# Fitting a minibinder to a Heterotrichida transmembrane protein

The starting design was a 68-residue minibinder, two helices joined by an aspartate-rich loop. It lay across a largely helical surface of its target, a transmembrane protein from Heterotrichida, or possibly one domain of it.

Target sequence: MTELYFALGCTSMCASLVTASYGYHGGMNYEQKKKWEKAVRYQQLGSIPLLFVGNKKNKHIPGALSAAGVSLFCLPLYYYAKTEDSKFNFAMPWGGVLMMASWLTLGFLA

Starting binder: MSEKELLYKAAIEQRYMLKDFFSDDDDDFDDAFDDDDDDGDKAAERMKKAMIRLADEAIKIYKKNMKK

Structure prediction before any mutation:
């Protein structure tokens, strides 16, 4: 039960290391690498609520908010960094709000 | 380091990264509201301020939790 969000958080953190390595070796120019690194950092920070929702009574609220927020913020940013195409960037404000809500709800429910 | 202290420090780091992200004259976030008129710029600025304000509130919450 609690392992679902913890597993997602661990997977997200491991994936962030892989994507960081790709960003370093992937042939992107300096400006693209900067955007890519920001996405990696946000994925890592946004995934923290997933790791700590554990045995919280309302674990689904912060867990779902973190998973959705990271996806909506970081995936468009990764795509934009690699392709220089901003067509999905409209999702990033919603992702940012969801990530912040996950941190707040985790803090209140802790 | 305790779990509560770790979360408090992570909340501080998140706030720092938000300020860094918004201060680089980077159009990544502004493109999310991209409209060539003033309404897009105002929406982007409101969202940036809201996220930073929420990050500040999170720091307060986790600091309080750490002291419990």
């Amino acid at each position: 039960m609690t392992e679902l969000y913890f597993a997602l958080g661990c997977t997200s953190m491991c994936a962030s290391l892989v994507t960081a390595s790709y960003g370093y070796h992937g042939g992107m120019n300096y400006e693209q690498k900067k955007k890519w690194e920001k996405a990696v950092r946000y994925q890592q920070l946004g995934s923290i609520p997933l790791l700590f929702v554990g045995n919280k009574k309302n674990k689904h609220i912060p867990g779902a908010l973190s998973a959705a927020g990271v996806s909506l913020f970081c995936l468009p940013l990764y795509y934009y960094a690699k392709t220089e195409d901003s067509k999905f960037n409209f999702a990033m404000p919603w992702g940012g709000v969801l990530m912040m809500a996950s941190w707040l709800t985790l803090g209140f429910l802790a | 380091m305790s779990e509560k202290e770790l979360l408090y420090k992570a909340a501080i780091e998140q706030r720092y990264m938000l300020k860094d992200f918004f201060s680089d004259d980077d159009d990544d976030f502004d493109d999310a509201f991209d409209d060539d008129d003033d309404d897009g710029d105002k929406a982007a600025e409101r969202m940036k301020k809201a996220m930073i304000r929420l990050a500040d509130e999170a720091i307060k919450i986790y600091k309080k939790n750490m002291k419990k």

All structures and binding changes here were predicted by computer, and none was measured at the bench. Positions always refer to the binder, while names like F52 belong to the target unless marked otherwise.

The binder's first helix ran from F52 past W103 and M100 to Y42. Its loop offered negative charges to K35 and K38, then rested on P93. Its second helix returned along G96, M100 and L104 to G107. We will compare each mutant with the parent, meaning the best design up to that point.

## 1. Positions 32 and 62

We began with A to V at position 32 and Y to F at position 62. The alanine sat against target N89 and P93, and the tyrosine lay on W103 and G107, hydrogen-bonding to their backbone.

This mutant was predicted to bind less strongly. It could not be placed reliably, so its contacts offered no explanation, though phenylalanine lacks the hydroxyl those bonds would need.

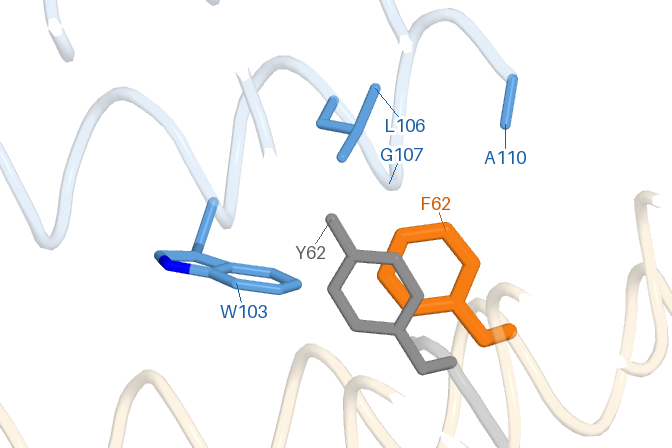
Y to F at position 62 near target W103 and G107, with the old side chain gray, the new one orange and target residues blue. Only one of the repeated predictions is pictured each time, with dashes for its possible hydrogen bonds; the text follows the consensus of the predictions, so the two can differ.

## 2. Positions 6 and 55

Next came L to A at position 6, which touched target F52, and A to L at position 55, which grazed M100.

The modelled complex was likely no different in strength from the parent's. The alanine lost steady contact, while the new leucine reached M100 and W103. A loss and a gain may have cancelled, or neither mattered much.

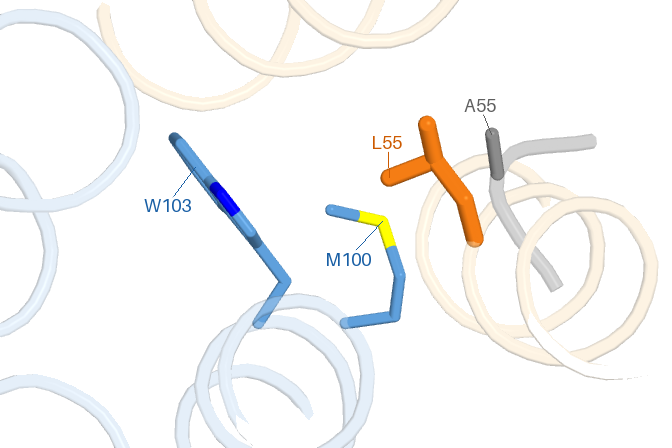
A to L at position 55, with target M100 and W103.

## 3. Positions 10 and 58

Here two alanines grew: A to M at position 10, against target W103, and A to Y at position 58, just brushing L104.

Predicted binding came out far weaker than the parent's, with no dependable pose. Crowding was plausible, but we could not pin it on either substitution.

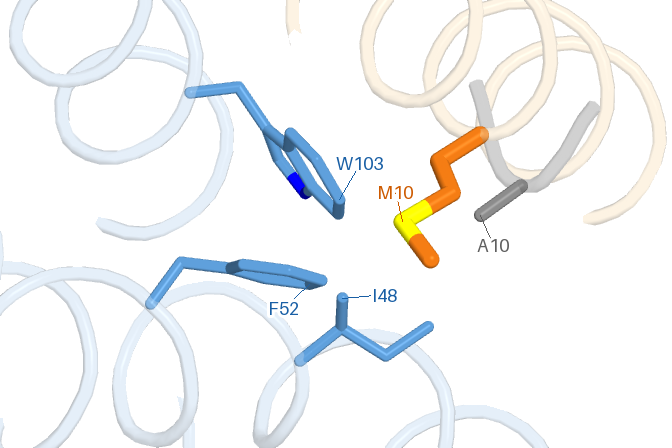
A to M at position 10, with target I48, F52 and W103.

## 4. Positions 18, 61 and 65

This mutant combined L to Y at position 18, I to F at position 61 and N to Q at position 65. The leucine touched target Y42 and M100, the isoleucine covered G107 and F108, and the asparagine bonded to the G107 backbone.

The predicted effect was reduced engagement. All three side chains were larger, but without a trustworthy structure the cause stayed open.

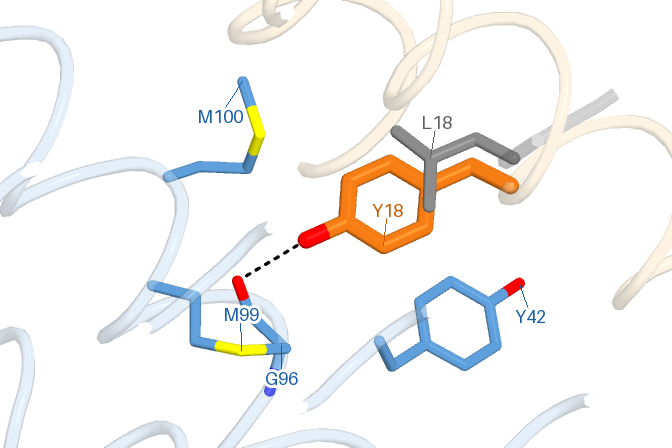
L to Y at position 18, with target Y42, G96, M99 and M100.

## 5. Positions 28 and 47

We then had D to T at position 28, which formed a salt bridge with target K35, and M to F at position 47, which rested on P93.

This mutant was predicted to bind more strongly, and it became the parent. The threonine touched M92 and made a backbone hydrogen bond with N89, the phenylalanine stayed on P93, and the binder's D31 switched from Y80 to S86. Aromatic rings stack well on proline, and the loop may have settled better, but either substitution could have been responsible.

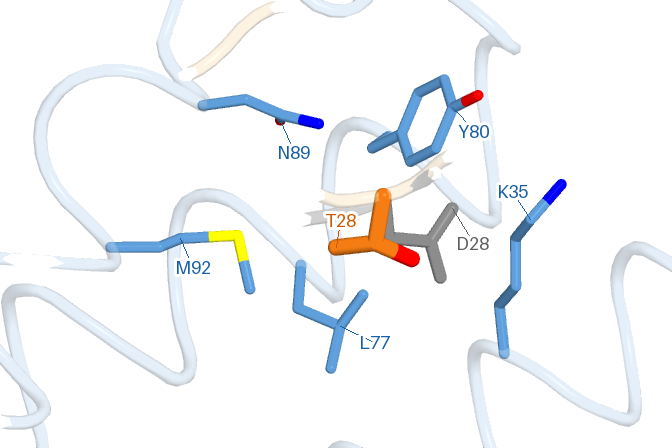
D to T at position 28, with target K35, N89 and M92.

## 6. Positions 54 and 62

L to M at position 54, on target M100, was paired with Y to F at position 62, on W103 and G107.

The complex was expected to be looser than the parent's. The methionine added L104 and the phenylalanine added L106, but the hydrogen bonds from position 62 disappeared. Extra nonpolar contact apparently did not repay that loss.

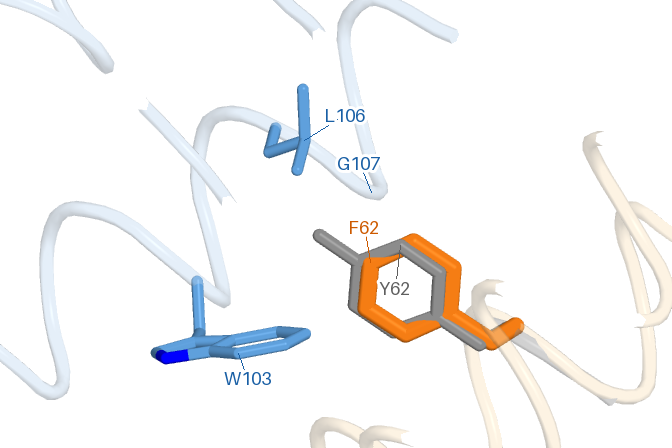
Y to F at position 62, with target W103, L106 and G107.

## 7. Positions 17 and 31

Two side chains shrank: M to A at position 17, against target R41 and L45, and D to S at position 31, hydrogen-bonded to S86.

Computed binding came out about equal to the parent's. The alanine touched R41 and Y42, and the serine bonded to N89, which lost its bond to the binder's T28. Exchanging partners seemed to cost little overall.

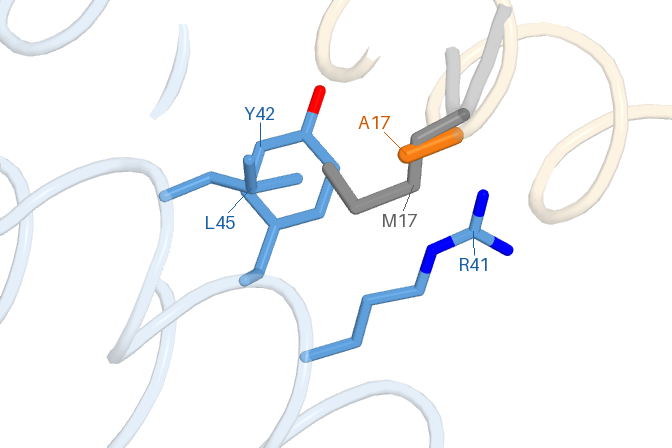
M to A at position 17, with target R41, Y42 and L45.

## 8. Positions 11, 29 and 61

Three polar residues arrived together: A to S at position 11, F to N at position 29 and I to Q at position 61. The alanine skimmed target W103, the phenylalanine lay against F73 and M92, and the isoleucine met G107.

Modelled engagement fell. The serine remained peripheral and the glutamine reached G107 and F108, but the asparagine held nothing steadily, and the binder's T28 let go of N89 and M92. Perhaps the loop had lost a hydrophobic anchor.

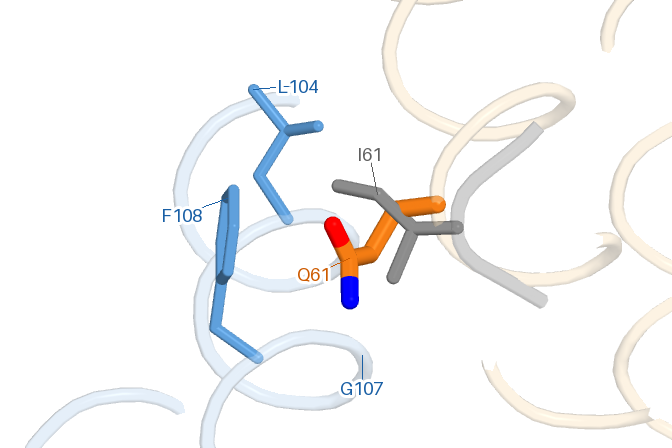
I to Q at position 61, with target L104, G107 and F108.

## 9. Positions 3, 32 and 47

Now consider E to K at position 3, A to P at position 32 and F to Y at position 47. The glutamate touched target F52 and paired with K56, while the other two flanked P93, the alanine also meeting N89.

This mutant was predicted to bind far less strongly, and no convincing pose emerged. Charge repulsion at K56, a constrained loop and a buried hydroxyl were all possible, inseparable causes.

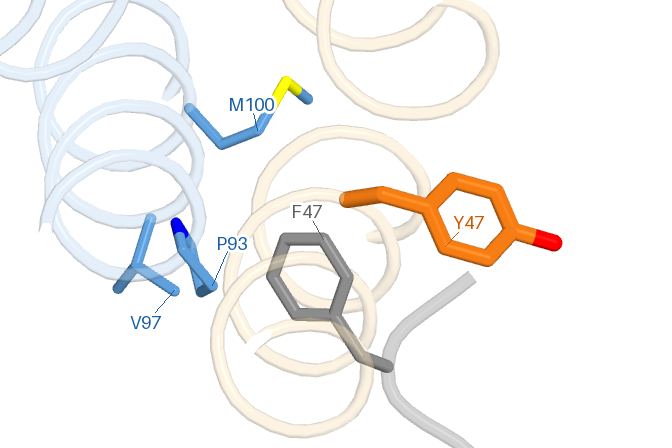
F to Y at position 47, overlaid on the parent's pose, with target P93, V97 and M100.

## 10. Positions 32 and 54

Next were A to K at position 32, beside target N89 and P93, and L to I at position 54, on M100.

The modelled complex was likely less tight than the parent's. The isoleucine reached M100 and L104, but the lysine lost P93, and the binder's D31 left S86. As with valine and proline, a residue larger than alanine may have unseated this stretch of loop.

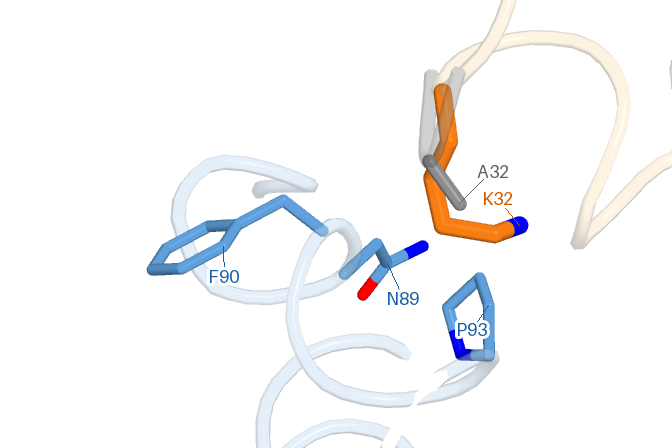
A to K at position 32, with target N89, F90 and P93.

## 11. Positions 10 and 20

This pair was A to L at position 10, between target I48 and W103, and D to E at position 20, which had no lasting target contact.

Predicted binding came out stronger, making this the new parent. The leucine kept both neighbors and the glutamate stayed clear of the target. Better filling of a hydrophobic gap was the natural inference, although leucine was not tested alone. The earlier methionine mutant may therefore have suffered from side-chain shape or from its accompanying tyrosine.

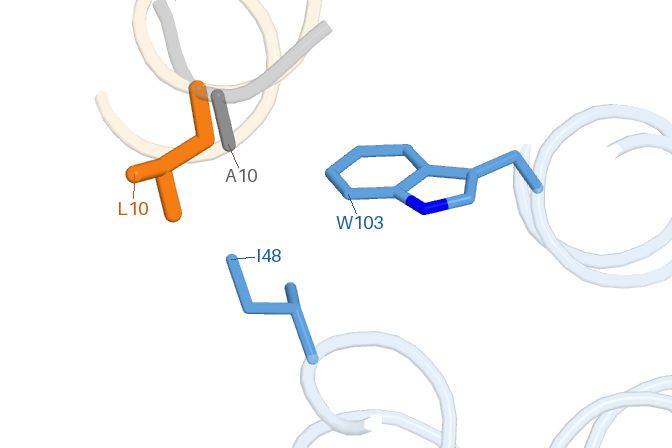
A to L at position 10, with target I48 and W103.

## 12. Positions 6 and 14

We moved to L to I at position 6, on target F52, and Q to M at position 14, which touched M100 and W103 and hydrogen-bonded to the latter.

Predicted engagement was comparable to the parent's. The isoleucine kept F52, while the methionine gave up the hydrogen bond and added L45. Nonpolar contact may have offset the missing bond.

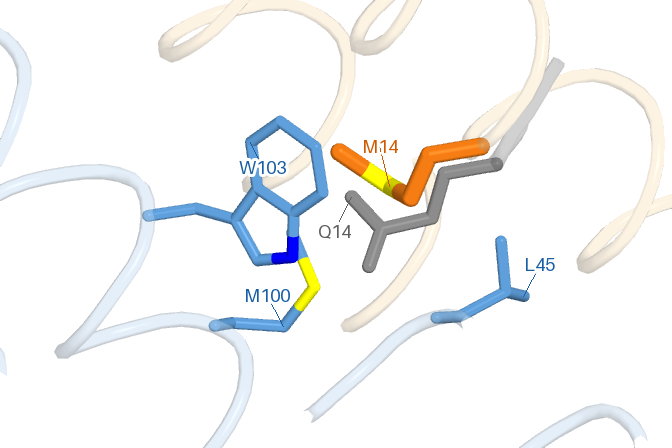
Q to M at position 14, with target L45, M100 and W103.

## 13. Positions 14, 21 and 54

Q to M at position 14 returned, with F to L at position 21 and L to M at position 54. The glutamine met target M100 and W103, the phenylalanine touched K38, Y42, F73 and L77, and the leucine rested on M100.

This mutant was expected to bind more strongly, and it took over as parent. Both methionines touched M100, with position 14 extending to L45 and position 54 to L104. The new leucine traded F73 and L77 for R41, and the binder's L18 gained L45 and M100. Neither methionine had featured in an improvement before, so the leucine or the combination may have let the helices seat better.

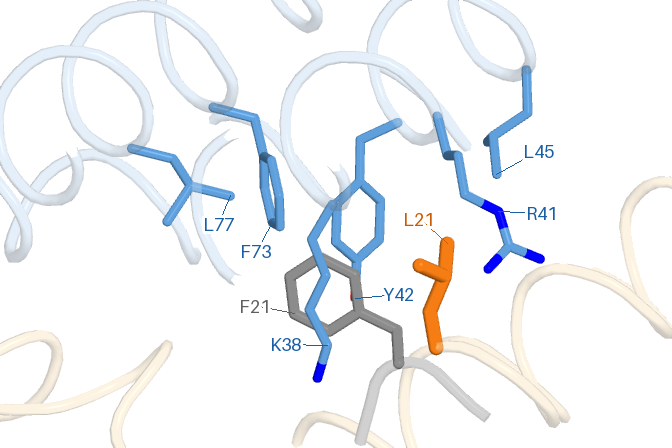
F to L at position 21, with target K38, R41, Y42, F73 and L77.

## 14. Positions 6, 22 and 26

Then came L to F at position 6, F to Y at position 22 and D to E at position 26. The leucine met target F52, the phenylalanine met Y42, and the aspartate touched K34 and paired with K38.

The complex was predicted to be much looser than the parent's. The F52 contact and the salt bridge survived, but the tyrosine lost Y42, and the binder's L10, A11 and L18 each shed a contact. Added bulk or the hydroxyl may have disturbed the first helix.

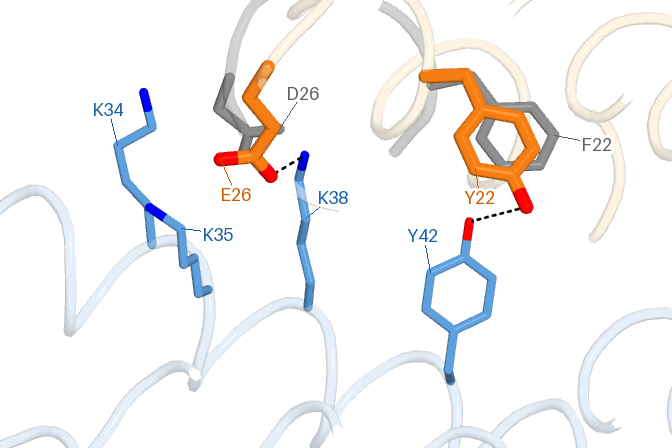
D to E at position 26 and F to Y at position 22, with target K34, K35, K38 and Y42.

## 15. Positions 31 and 62

This mutant joined D to S at position 31, bonded to target S86, with Y to F at position 62, bonded to the W103 and G107 backbone.

Computed binding came out weaker than the parent's. The serine again turned to N89, the binder's D27 lost contacts with Y80, and the phenylalanine made no hydrogen bonds. Since the serine had once been tolerated, suspicion fell more on the missing tyrosine hydroxyl.

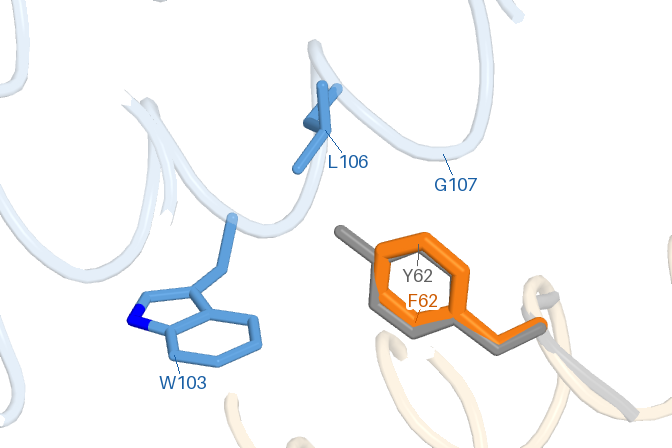
Y to F at position 62, with target W103, L106 and G107.

## 16. Positions 61 and 62

Two neighbors changed together: I to R at position 61, over target G107 and F108, and Y to F at position 62, over W103 and G107.

Predicted engagement was reduced. Both residues kept those neighbors, but the tyrosine's hydrogen bonds were gone, and a charge now lay on a nonpolar patch. Either could have hurt.

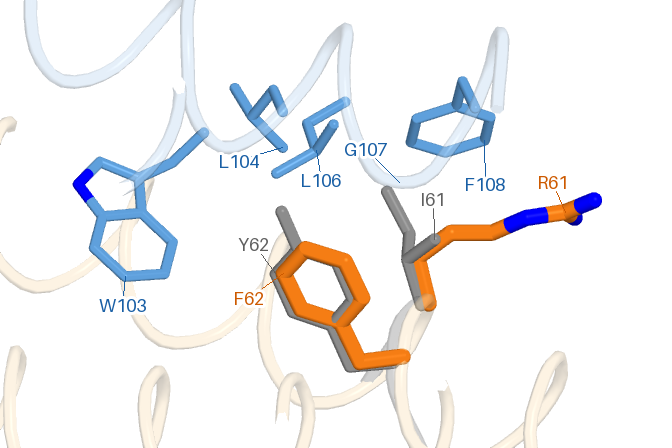
I to R at position 61 and Y to F at position 62, with target W103, G107 and F108.

## 17. Positions 31 and 61

Here D to S at position 31, at target S86, accompanied I to R at position 61, at G107 and F108.

This mutant was predicted to bind less strongly. The serine bonded to N89 and the arginine to the G107 backbone, but the binder's E3 lost its salt bridge with K56, and its L10 left I48. With the tyrosine intact this time, the result suggested that isoleucine suited its site better than arginine did.

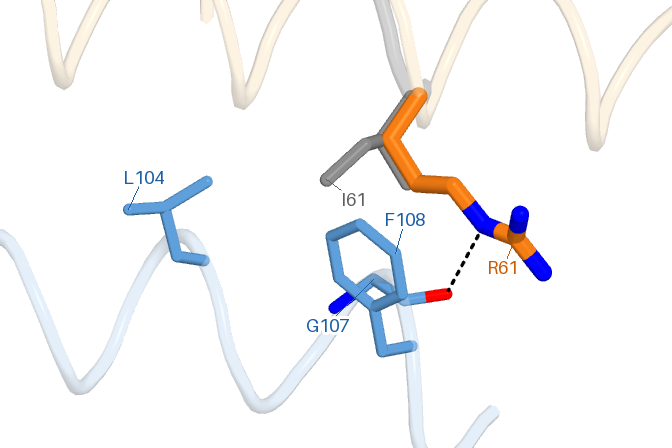
I to R at position 61, with target L104, G107 and F108.

## 18. Positions 6 and 47

L to I at position 6, on target F52, was combined with F to W at position 47, on P93 and G96.

The complex was expected to be about as tight as the parent's. The isoleucine held F52, and the tryptophan reached F73 and hydrogen-bonded to the P93 backbone. There seemed to be room for a larger ring, but no evident reward.

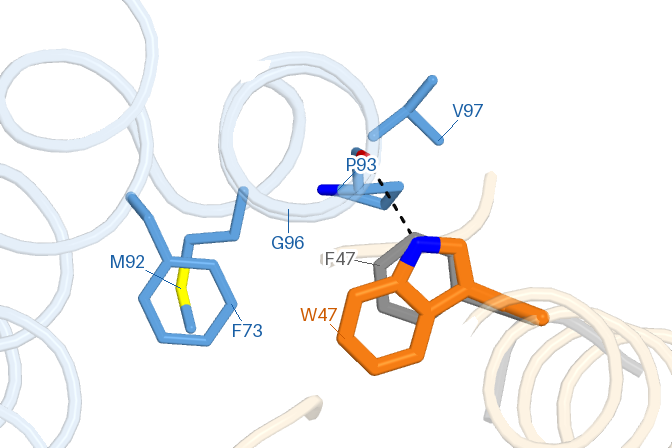
F to W at position 47, with target F73, P93 and G96.

## 19. Positions 26 and 27

This pair was D to E at position 26, which touched target K34 and paired with K38, and D to N at position 27, which paired with K35 and bonded to Y80.

Predicted binding came out level with the parent's. The glutamate approached the like charge of target E31, and the asparagine only grazed its partners. Meanwhile the binder's D24 shifted its salt bridge to K34 and its D30 bonded to Y80, so neighboring aspartates may have compensated.

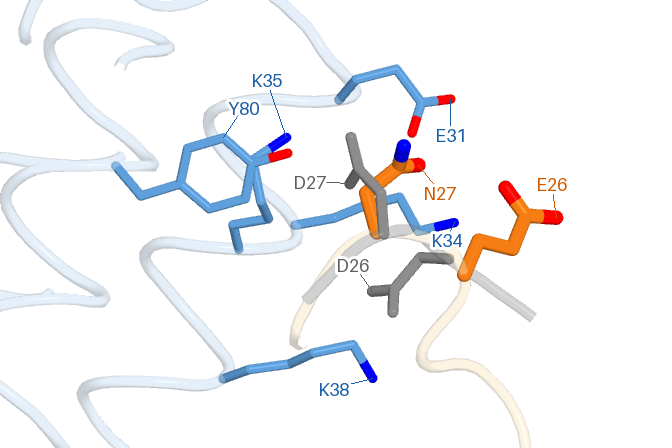
D to E at position 26 and D to N at position 27, with target E31, K35, K38 and Y80.

## The resulting design

The best design was mutant 13, which also carried the substitutions of mutants 5 and 11. It had a confidently modelled interface and was predicted to bind far more strongly than the starting design.

Final binder: MSEKELLYKLAIEMRYMLKELFSDDDDTFDDAFDDDDDDGDKAAERFKKAMIRMADEAIKIYKKNMKK

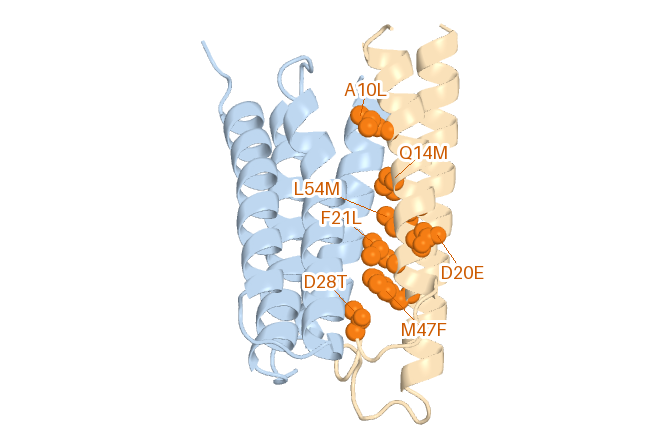
The final complex, with the target pale blue, the binder pale orange and side chains that differ from the start as orange spheres.

So what did this target want? Substitutions always came in groups, so each preference is an inference. Along the first helix, the predictions favored flexible or branched nonpolar side chains: leucine at position 10 against target I48 and F52, methionine at 14 against L45, M100 and W103, and leucine at 18 and 21. Positions 6 and 17 seemed more forgiving.

In the loop, they favored a generally acidic stretch facing target K34, K35 and K38, threonine at 28, phenylalanine at 29 on F73 and M92, and a small alanine at 32 beside P93. On the second helix, they favored phenylalanine or tryptophan at 47 over P93, methionine at 54 on M100 and L104, isoleucine at 61 on G107 and F108, and tyrosine at 62, bonded to the target backbone.

The changes to avoid were those that recurred among mutants predicted to bind more weakly: enlarging position 32, replacing the isoleucine at 61, and removing the hydroxyl at 62.